The starting design is a 75-residue helical minibinder set against L-dopachrome isomerase from Valvatida. All structures and binding effects here are computed estimates that experiments would still have to confirm.

Target: MPILEIQTNLNADALPSDFCVKLVEMSASIFKRPKHAMLVALSTDERLYAGVDGTDPVFLMRVINADAFEDADENRQTIKALSDFLSGEIGVPEKSIRIILVNAPSTCVGISEGLLADVIQERQRASNTKPPSQE

Starting binder: SEELDKLVKKLLDDLYDVMEKTDEPDSFASDLYDMRSPGDLYDIIDKYNIPDKFKKMPDELGDEWYNVLVYLVLT

The predicted pose of the binder on its target:
Amino acid sequence: MPILEIQTNLNADALPSDFCVKLVEMSASIFKRPKHAMLVALSTDERLYAGVDGTDPVFLMRVINADAFEDADENRQTIKALSDFLSGEIGVPEKSIRIILVNAPSTCVGISEGLLADVIQERQRASNTKPPSQE
Amino acid sequence: SEELDKLVKKLLDDLYDVMEKTDEPDSFASDLYDMRSPGDLYDIIDKYNIPDKFKKMPDELGDEWYNVLVYLVLT
């Protein structure tokens, strides 16, 4: 269940009207998850200070996912794919793009059924638990 | 192990490929999210006419393939 948080100092009109739709499609393919499992939080017109006079365009992207991003080789590929997509869709140089991959341990993630770590354990087979009450 | 990690990654890639090729990808993804037992997984395989390579997954991953799918679906 990846969360894609974007903050930019660009105006909303500088982004393609289908930007979030295309981002969901591309990120679902990268993470091998259904499109409806993506959550995009887009914030434009942010007060972001970058460059010599503080006016350089900035795209700050955080990708948050549970028990993820532990393999640096995979992370290099993910960051490259996201950076290439952003630069191609928006038309800004790659130096304007900053991507942070954030592991949220499943012990720190809450969903409607409860703590994600507990939900995973409950759904997994009894061979990983001691089920004396099931007799 | 590195060999088990490669099989898990292959499973994820194959599952995504099935989802993209089925006539009802949202229904497929929802059924996987809602599964509660290995029996539910076998029902899903039958319902969506899943390719033969998925029918071999229990042999490659052994008894843990359902547990791996649960983990992949929830994360």
């Amino acid at each position: 269940m990846p969360i894609l948080e974007i903050q930019t100092n660009l105006n909303a009109d500088a982004l393609p009207s289908d930007f979030c739709v295309k981002l969901v499609e591309m990120s679902a393919s990268i993470f091998k998850r259904p499109k409806h499992a993506m959550l995009v939080a887009l914030s434009t017109d942010e007060r972001l200070y970058a460059g010599v006079d503080g006016t350089d365009p900035v795209f700050l992207m955080r990708v948050i996912n549970a028990d993820a991003f532990e393999d640096a080789d995979e992370n290099r590929q993910t960051i490259k794919a996201l950076s290439d997509f952003l630069s191609g869709e928006i038309g800004v140089p790659e130096k304007s793009i900053r991507i942070i991959l954030v592991n949220a341990p499943s012990t720190c993630v809450g969903i409607s059924e409860g703590l994600l770590a507990d939900v995973i354990q409950e759904r997994q087979r009894a061979s990983n638990t001691k089920p004396p009450s099931q007799e | 192990s590195e060999e088990l990690d490669k099989l898990v990654k292959k499973l994820l890639d194959d599952l995504y490929d099935v989802m993209e090729k089925t006539d009802e990808p949202d229904s497929f993804a929802s059924d996987l999210y809602d599964m509660r037992s290995p029996g539910d997984l076998y029902d899903i395989i039958d319902k969506y006419n899943i390719p033969d390579k998925f029918k071999k997954m229990p042999d490659e991953l052994g008894d843990e393939w359902y547990n791996v799918l649960v983990y992949l679906v929830l994360t």

The binder's first two helices lie against the target's stretch from Ala28 to Pro34, while its fifth helix meets the target's Ile120, Arg123 and Gln124. Binder Lys9 and Arg36 form salt bridges with target Glu74 and Glu113, respectively.

## Trial 1: Ala29

Methionine goes in place of Ala29, which touches target Pro34 from helix 2. The result is a better predicted binder and becomes the running best. Met29 reaches target Lys32, Arg33 and Pro34, so its long, flexible side chain probably covers surface that alanine leaves bare. Three polar links also appear: binder Asp17 to target Lys32, binder Glu20 to target Ser29, and binder Asp26 to the backbone of target Lys35.

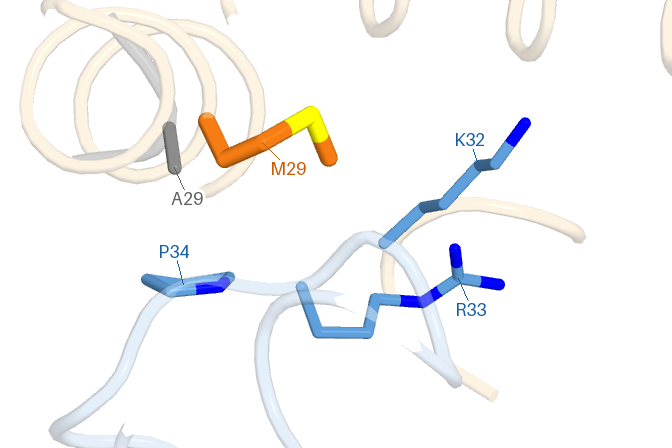
Methionine (orange) in place of Ala29 (gray), with target Lys32, Arg33 and Pro34 in blue. In every panel, a dashed line is a polar contact in that particular model; some don't hold up in repeat predictions, and the text doesn't count them.

## Trial 2: Gly62

Serine in place of Gly62 alters a loop residue with no lasting target contact. This is predicted to weaken binding greatly. Serine makes no contact either, yet the binder's Glu20 and Asp26 links disappear. The loop may need a backbone shape that glycine adopts more easily.

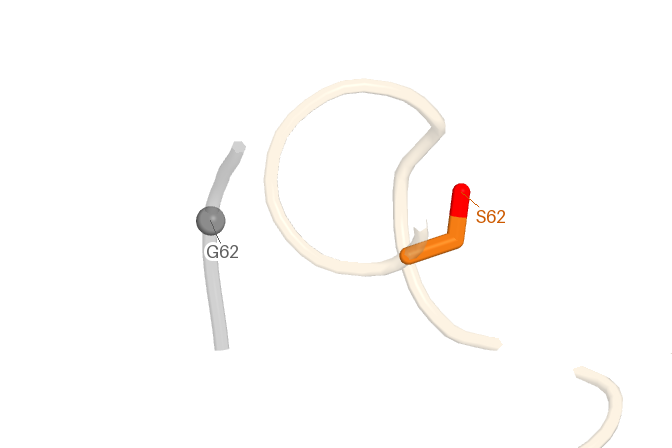
Serine in place of Gly62, with no target residue nearby.

## Trial 3: Glu24

Next is aspartate in place of Glu24, a helix 2 residue that does not engage the target. The variant is a poorer predicted binder. Asp24 also stays clear, but the three polar links from trial 1 go. Local contacts do not explain why.

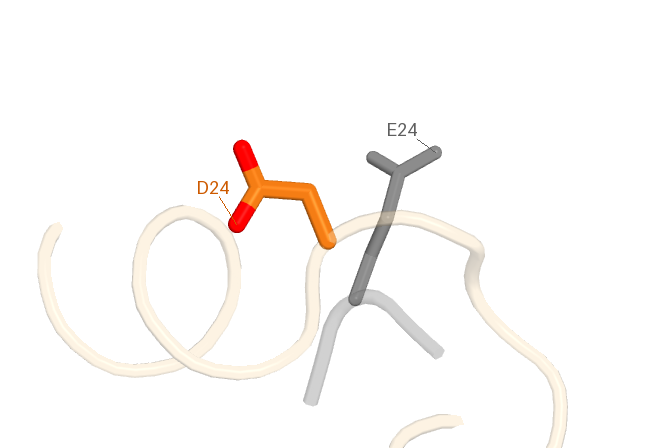
Aspartate in place of Glu24, with no target residue nearby.

## Trial 4: Asn67 and Tyr71

Tyrosine goes in place of Asn67, and histidine in place of Tyr71. Asn67 contacts target Gln124 and hydrogen-bonds to target Ser127, while Tyr71 touches target Ile120 and hydrogen-bonds to target Asp67. Together they are predicted to weaken binding sharply. His71 keeps the same partners, but Tyr67 loses the Ser127 bond, and the three polar links vanish. Neither substitution can be singled out.

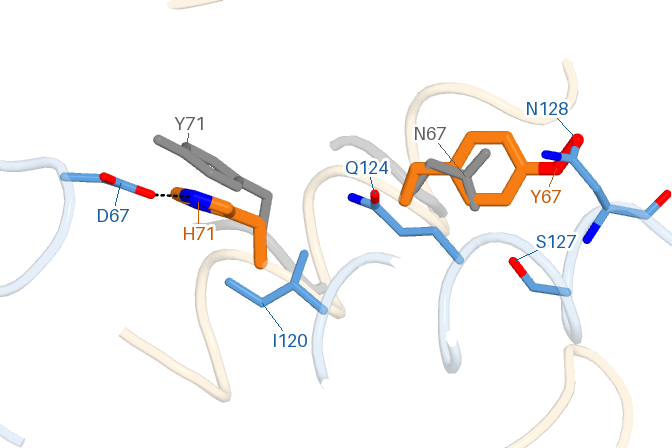
Tyrosine in place of Asn67 and histidine in place of Tyr71, near target Asp67, Ile120, Gln124 and Ser127.

## Trial 5: Leu74

Tyrosine in place of Leu74 changes a side chain resting against target Ile120 and Arg123. It yields a far poorer predicted binder. The complex cannot be modelled reliably, so new contacts are unknown. The ring may be too bulky for this spot.

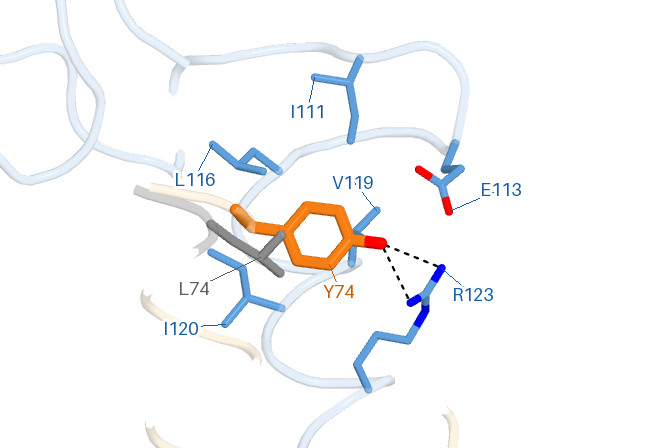
Tyrosine in place of Leu74, near target Leu116, Ile120 and Arg123.

## Trial 6: Tyr71

Lysine goes in place of Tyr71, which touches target Ile120 and hydrogen-bonds to target Asp67. Predicted binding is essentially unchanged, and the running best keeps tyrosine. Lys71 lies against both residues without the hydrogen bond, suggesting that covering them matters more than the bond does.

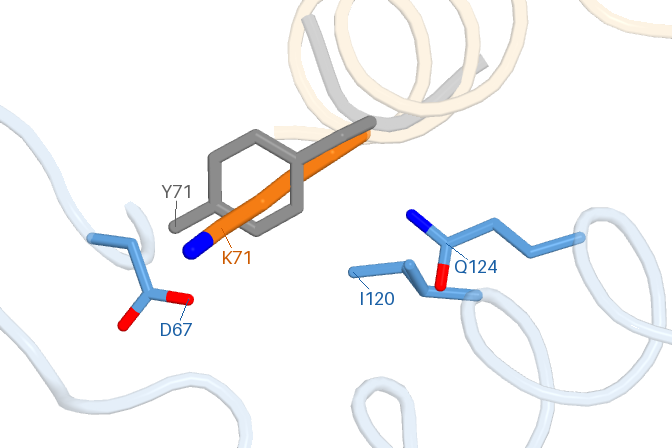
Lysine in place of Tyr71, near target Asp67, Ile120 and Gln124.

## Trial 7: Val73

Here tyrosine stands in place of Val73, whose backbone hydrogen-bonds to target Arg33. The substitution is predicted to weaken binding severely. No dependable binding arrangement emerges. Perhaps the large ring disturbs how the end of helix 5 sits.

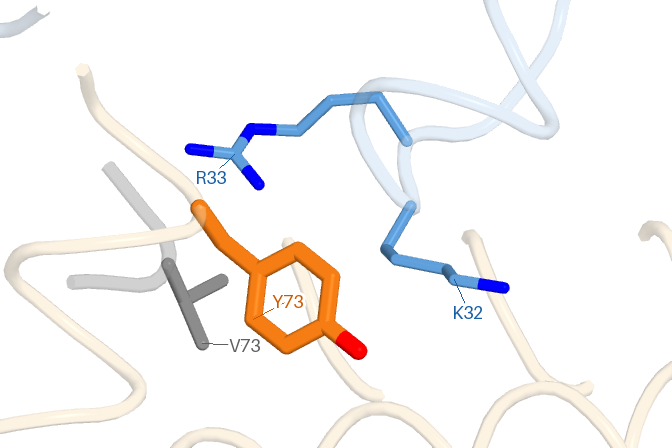
Tyrosine in place of Val73, near target Lys32 and Arg33.

## Trial 8: Asp17

Leucine in place of Asp17 changes the salt-bridge partner of target Lys32. This design is a much poorer predicted binder. Leu17 finds no lasting contact, and the binder's Glu20 and Asp26 links go too. The charge pair probably helps hold this side of the binder in position.

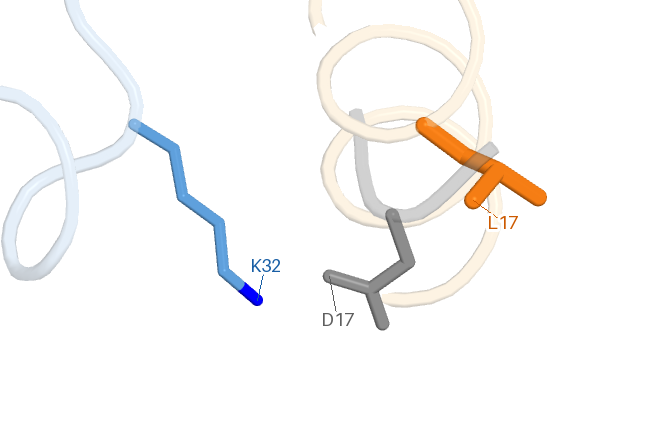
Leucine in place of Asp17, beside target Lys32.

## Trial 9: Asn67 and Thr75

Lysine goes in place of Asn67, which contacts target Gln124 and Ser127, and isoleucine in place of Thr75, which touches target Ala66 and bonds through its backbone to target Asn65. The pair is predicted to weaken binding greatly. Lys67 loses Ser127, Ile75 trades Asn65 for backbone bonds to target Met1 and Arg33, and the three polar links disappear. Both Asn67 replacements lose the Ser127 bond, hinting that it helps, but neither is tested alone.

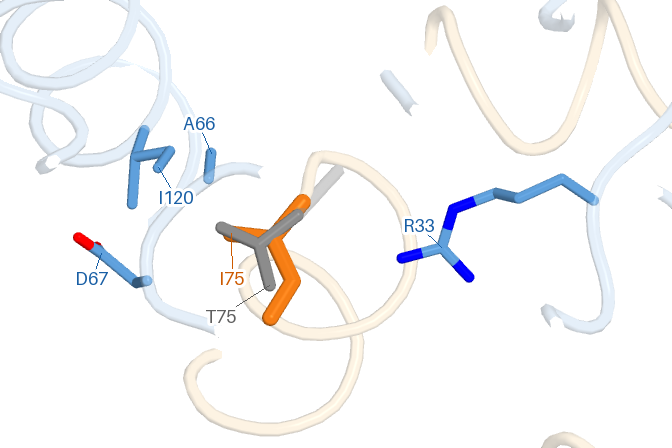
Isoleucine in place of Thr75, near target Arg33, Ala66, Asp67 and Ile120.

## Trial 10: Pro38

Valine in place of Pro38 alters a helix 3 residue with no regular target partner. A far poorer predicted binder results. Val38 touches target Pro132, but the binder shifts and sheds the three polar links. Proline's rigidity may help set the binder's shape.

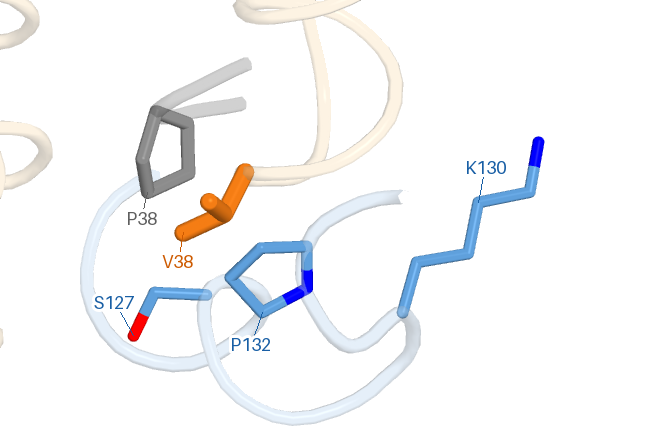
Valine in place of Pro38, near target Ser127, Lys130 and Pro132.

## Trial 11: Tyr33

Phenylalanine goes in place of Tyr33, which touches target Met1, Pro34 and His36 and bonds through its backbone to target Arg123. Removing just this hydroxyl is predicted to weaken binding sharply. Phe33 keeps Pro34 and Arg123 but loses Met1 and His36, so the hydroxyl probably seats the ring in this partly polar site.

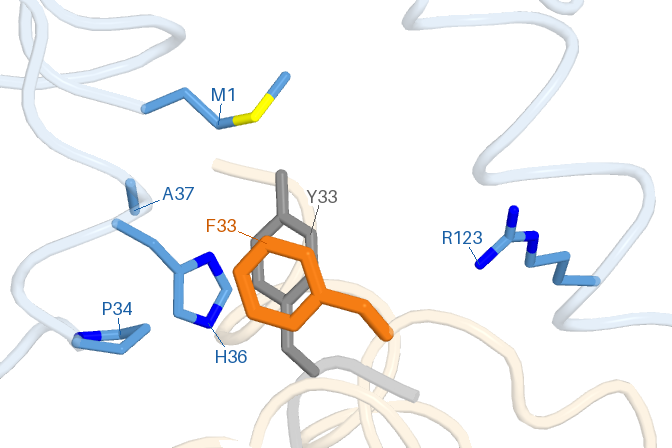
Phenylalanine in place of Tyr33, among target Met1, Pro34, His36, Ala37 and Arg123.

## Trial 12: Tyr16 and Ser30

Glutamate goes in place of Tyr16, which lies against target Ser29 and Lys32, and glutamine in place of Ser30, which hydrogen-bonds to target His36. The combination is a much poorer predicted binder. The binder moves, Glu16 pairs with target Lys35, and Gln30 has no partner. The new salt bridge apparently cannot repay the lost contacts, though the two effects cannot be separated.

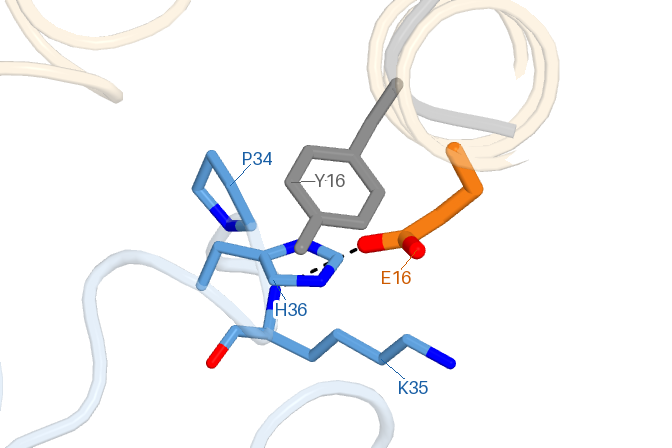
Glutamate in place of Tyr16, near target Pro34, Lys35 and His36.

## Trial 13: Thr75

This trial puts aspartate in place of Thr75, the terminal residue contacting target Asn65 and Ala66. It is predicted to weaken binding greatly. Asp75 touches target Ala66, Asp67 and Ile120, and repulsion from the negative Asp67 is a likely cost.

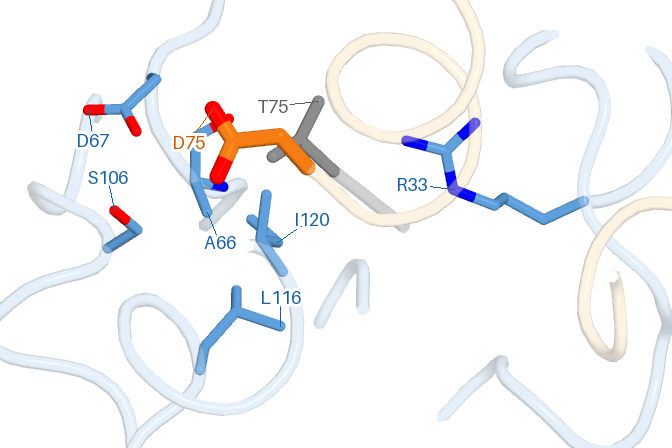
Aspartate in place of Thr75, near target Ala66, Asp67 and Ile120.

## Trial 14: Val68

Isoleucine in place of Val68 enlarges a helix 5 residue that does not engage the target. This makes a poorer predicted binder. Ile68 gains no contact, yet the three polar links go, possibly because the extra carbon disturbs the binder's own packing.

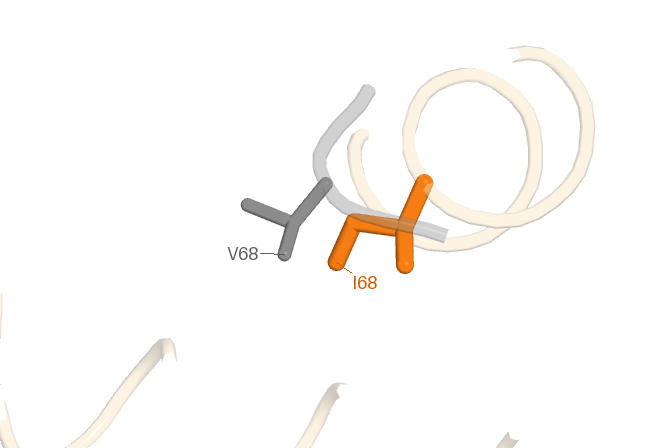
Isoleucine in place of Val68, with no target residue nearby.

## Trial 15: Glu20 and Leu72

Asparagine goes in place of Glu20, which hydrogen-bonds to target Ser29, and aspartate in place of Leu72, whose backbone bonds to target Arg33. These substitutions are predicted to weaken binding. The shorter Asn20 loses Ser29, while Asp72 keeps the backbone bond. Either the lost contact or the relocated negative charge could be responsible.

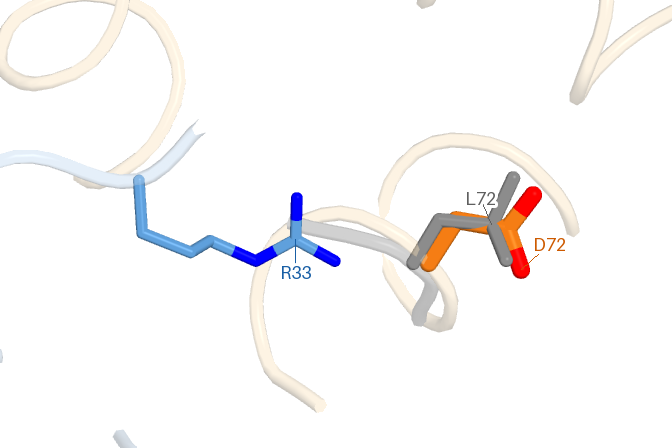
Aspartate in place of Leu72, beside target Arg33.

## Trial 16: Asp26

Tryptophan in place of Asp26 changes the residue that hydrogen-bonds to the backbone of target Lys35. The outcome is a far poorer predicted binder. Trp26 touches target His36 instead, and the binder's Asp17 and Glu20 links are lost as well. A small hydrogen-bond acceptor seems to suit this site better than a broad ring.

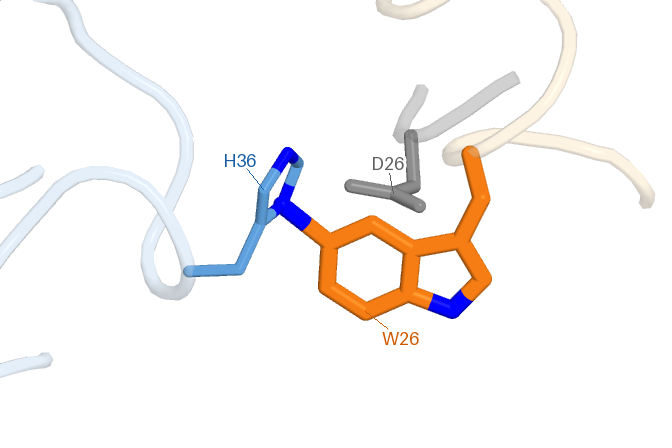
Tryptophan in place of Asp26, beside target His36.

## Trial 17: Pro25 and Leu72

Alanine goes in place of Pro25, which has no lasting target contact, and arginine in place of Leu72, whose backbone bonds to target Arg33. The pair is predicted to strengthen binding and joins Met29 in the running best. Neither side chain gains a partner. Instead, binder Ser30, Tyr33 and Thr75 gain contact with target Pro34, Ala37 and Asp67, respectively, while binder Lys9 loses its salt bridge. Alanine may let helix 2 settle, or arginine may complement nearby target acids, but neither is tested alone.

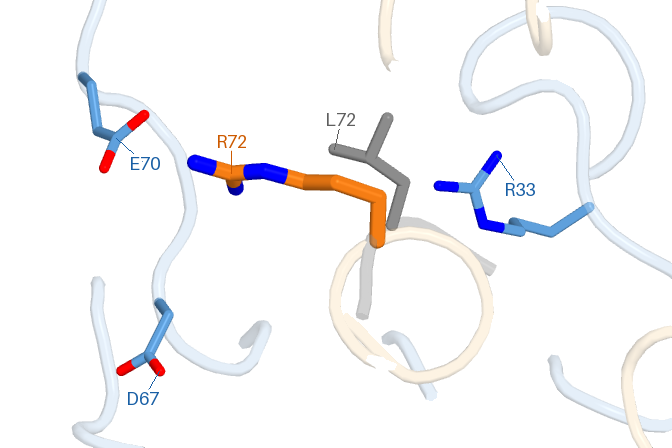
Arginine in place of Leu72, near target Arg33, Asp67 and Glu70.

## The final design

The overall best carries Ala25, Met29 and Arg72. It is a far better predicted binder than the start, with a confidently modelled interface.

Final binder: SEELDKLVKKLLDDLYDVMEKTDEADSFMSDLYDMRSPGDLYDIIDKYNIPDKFKKMPDELGDEWYNVLVYRVLT

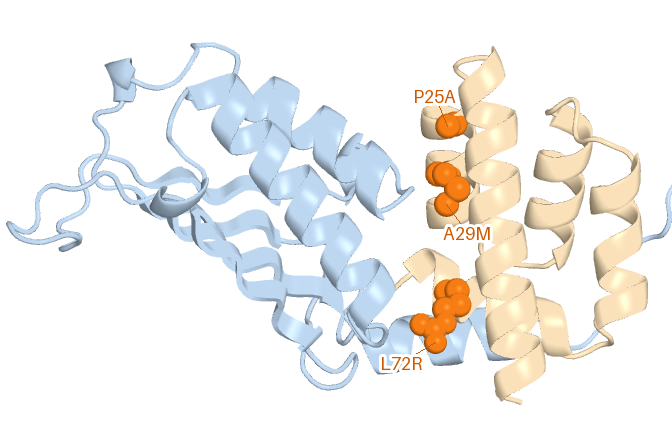
The final complex, with the target in pale blue, the binder in pale orange and the changed side chains as orange spheres.

## What this target wants

Along the target's Lys32 to His36 loop, the predictions favor a long hydrophobic side chain at binder position 29 and a tyrosine, hydroxyl included, at 33. Beside them, they favor binder Asp17 pairing with target Lys32, and binder Asp26 accepting a hydrogen bond from the target's Lys35 backbone.

Around target Ile120, Arg123 and Gln124, they favor keeping the binder's compact Val73 and Leu74, with either tyrosine or lysine at 71. Evidence for the binder's Tyr16, Ser30 and Asn67, and for Ala25 with Arg72, comes only from paired substitutions.

The predictions argue against tyrosine at binder positions 73 and 74, tryptophan at 26, leucine at 17, and an acid at 75 beside target Asp67. They also favor leaving the binder's Glu24, Pro38, Gly62 and Val68 alone, since even residues without target contacts appear to influence how the interface sits.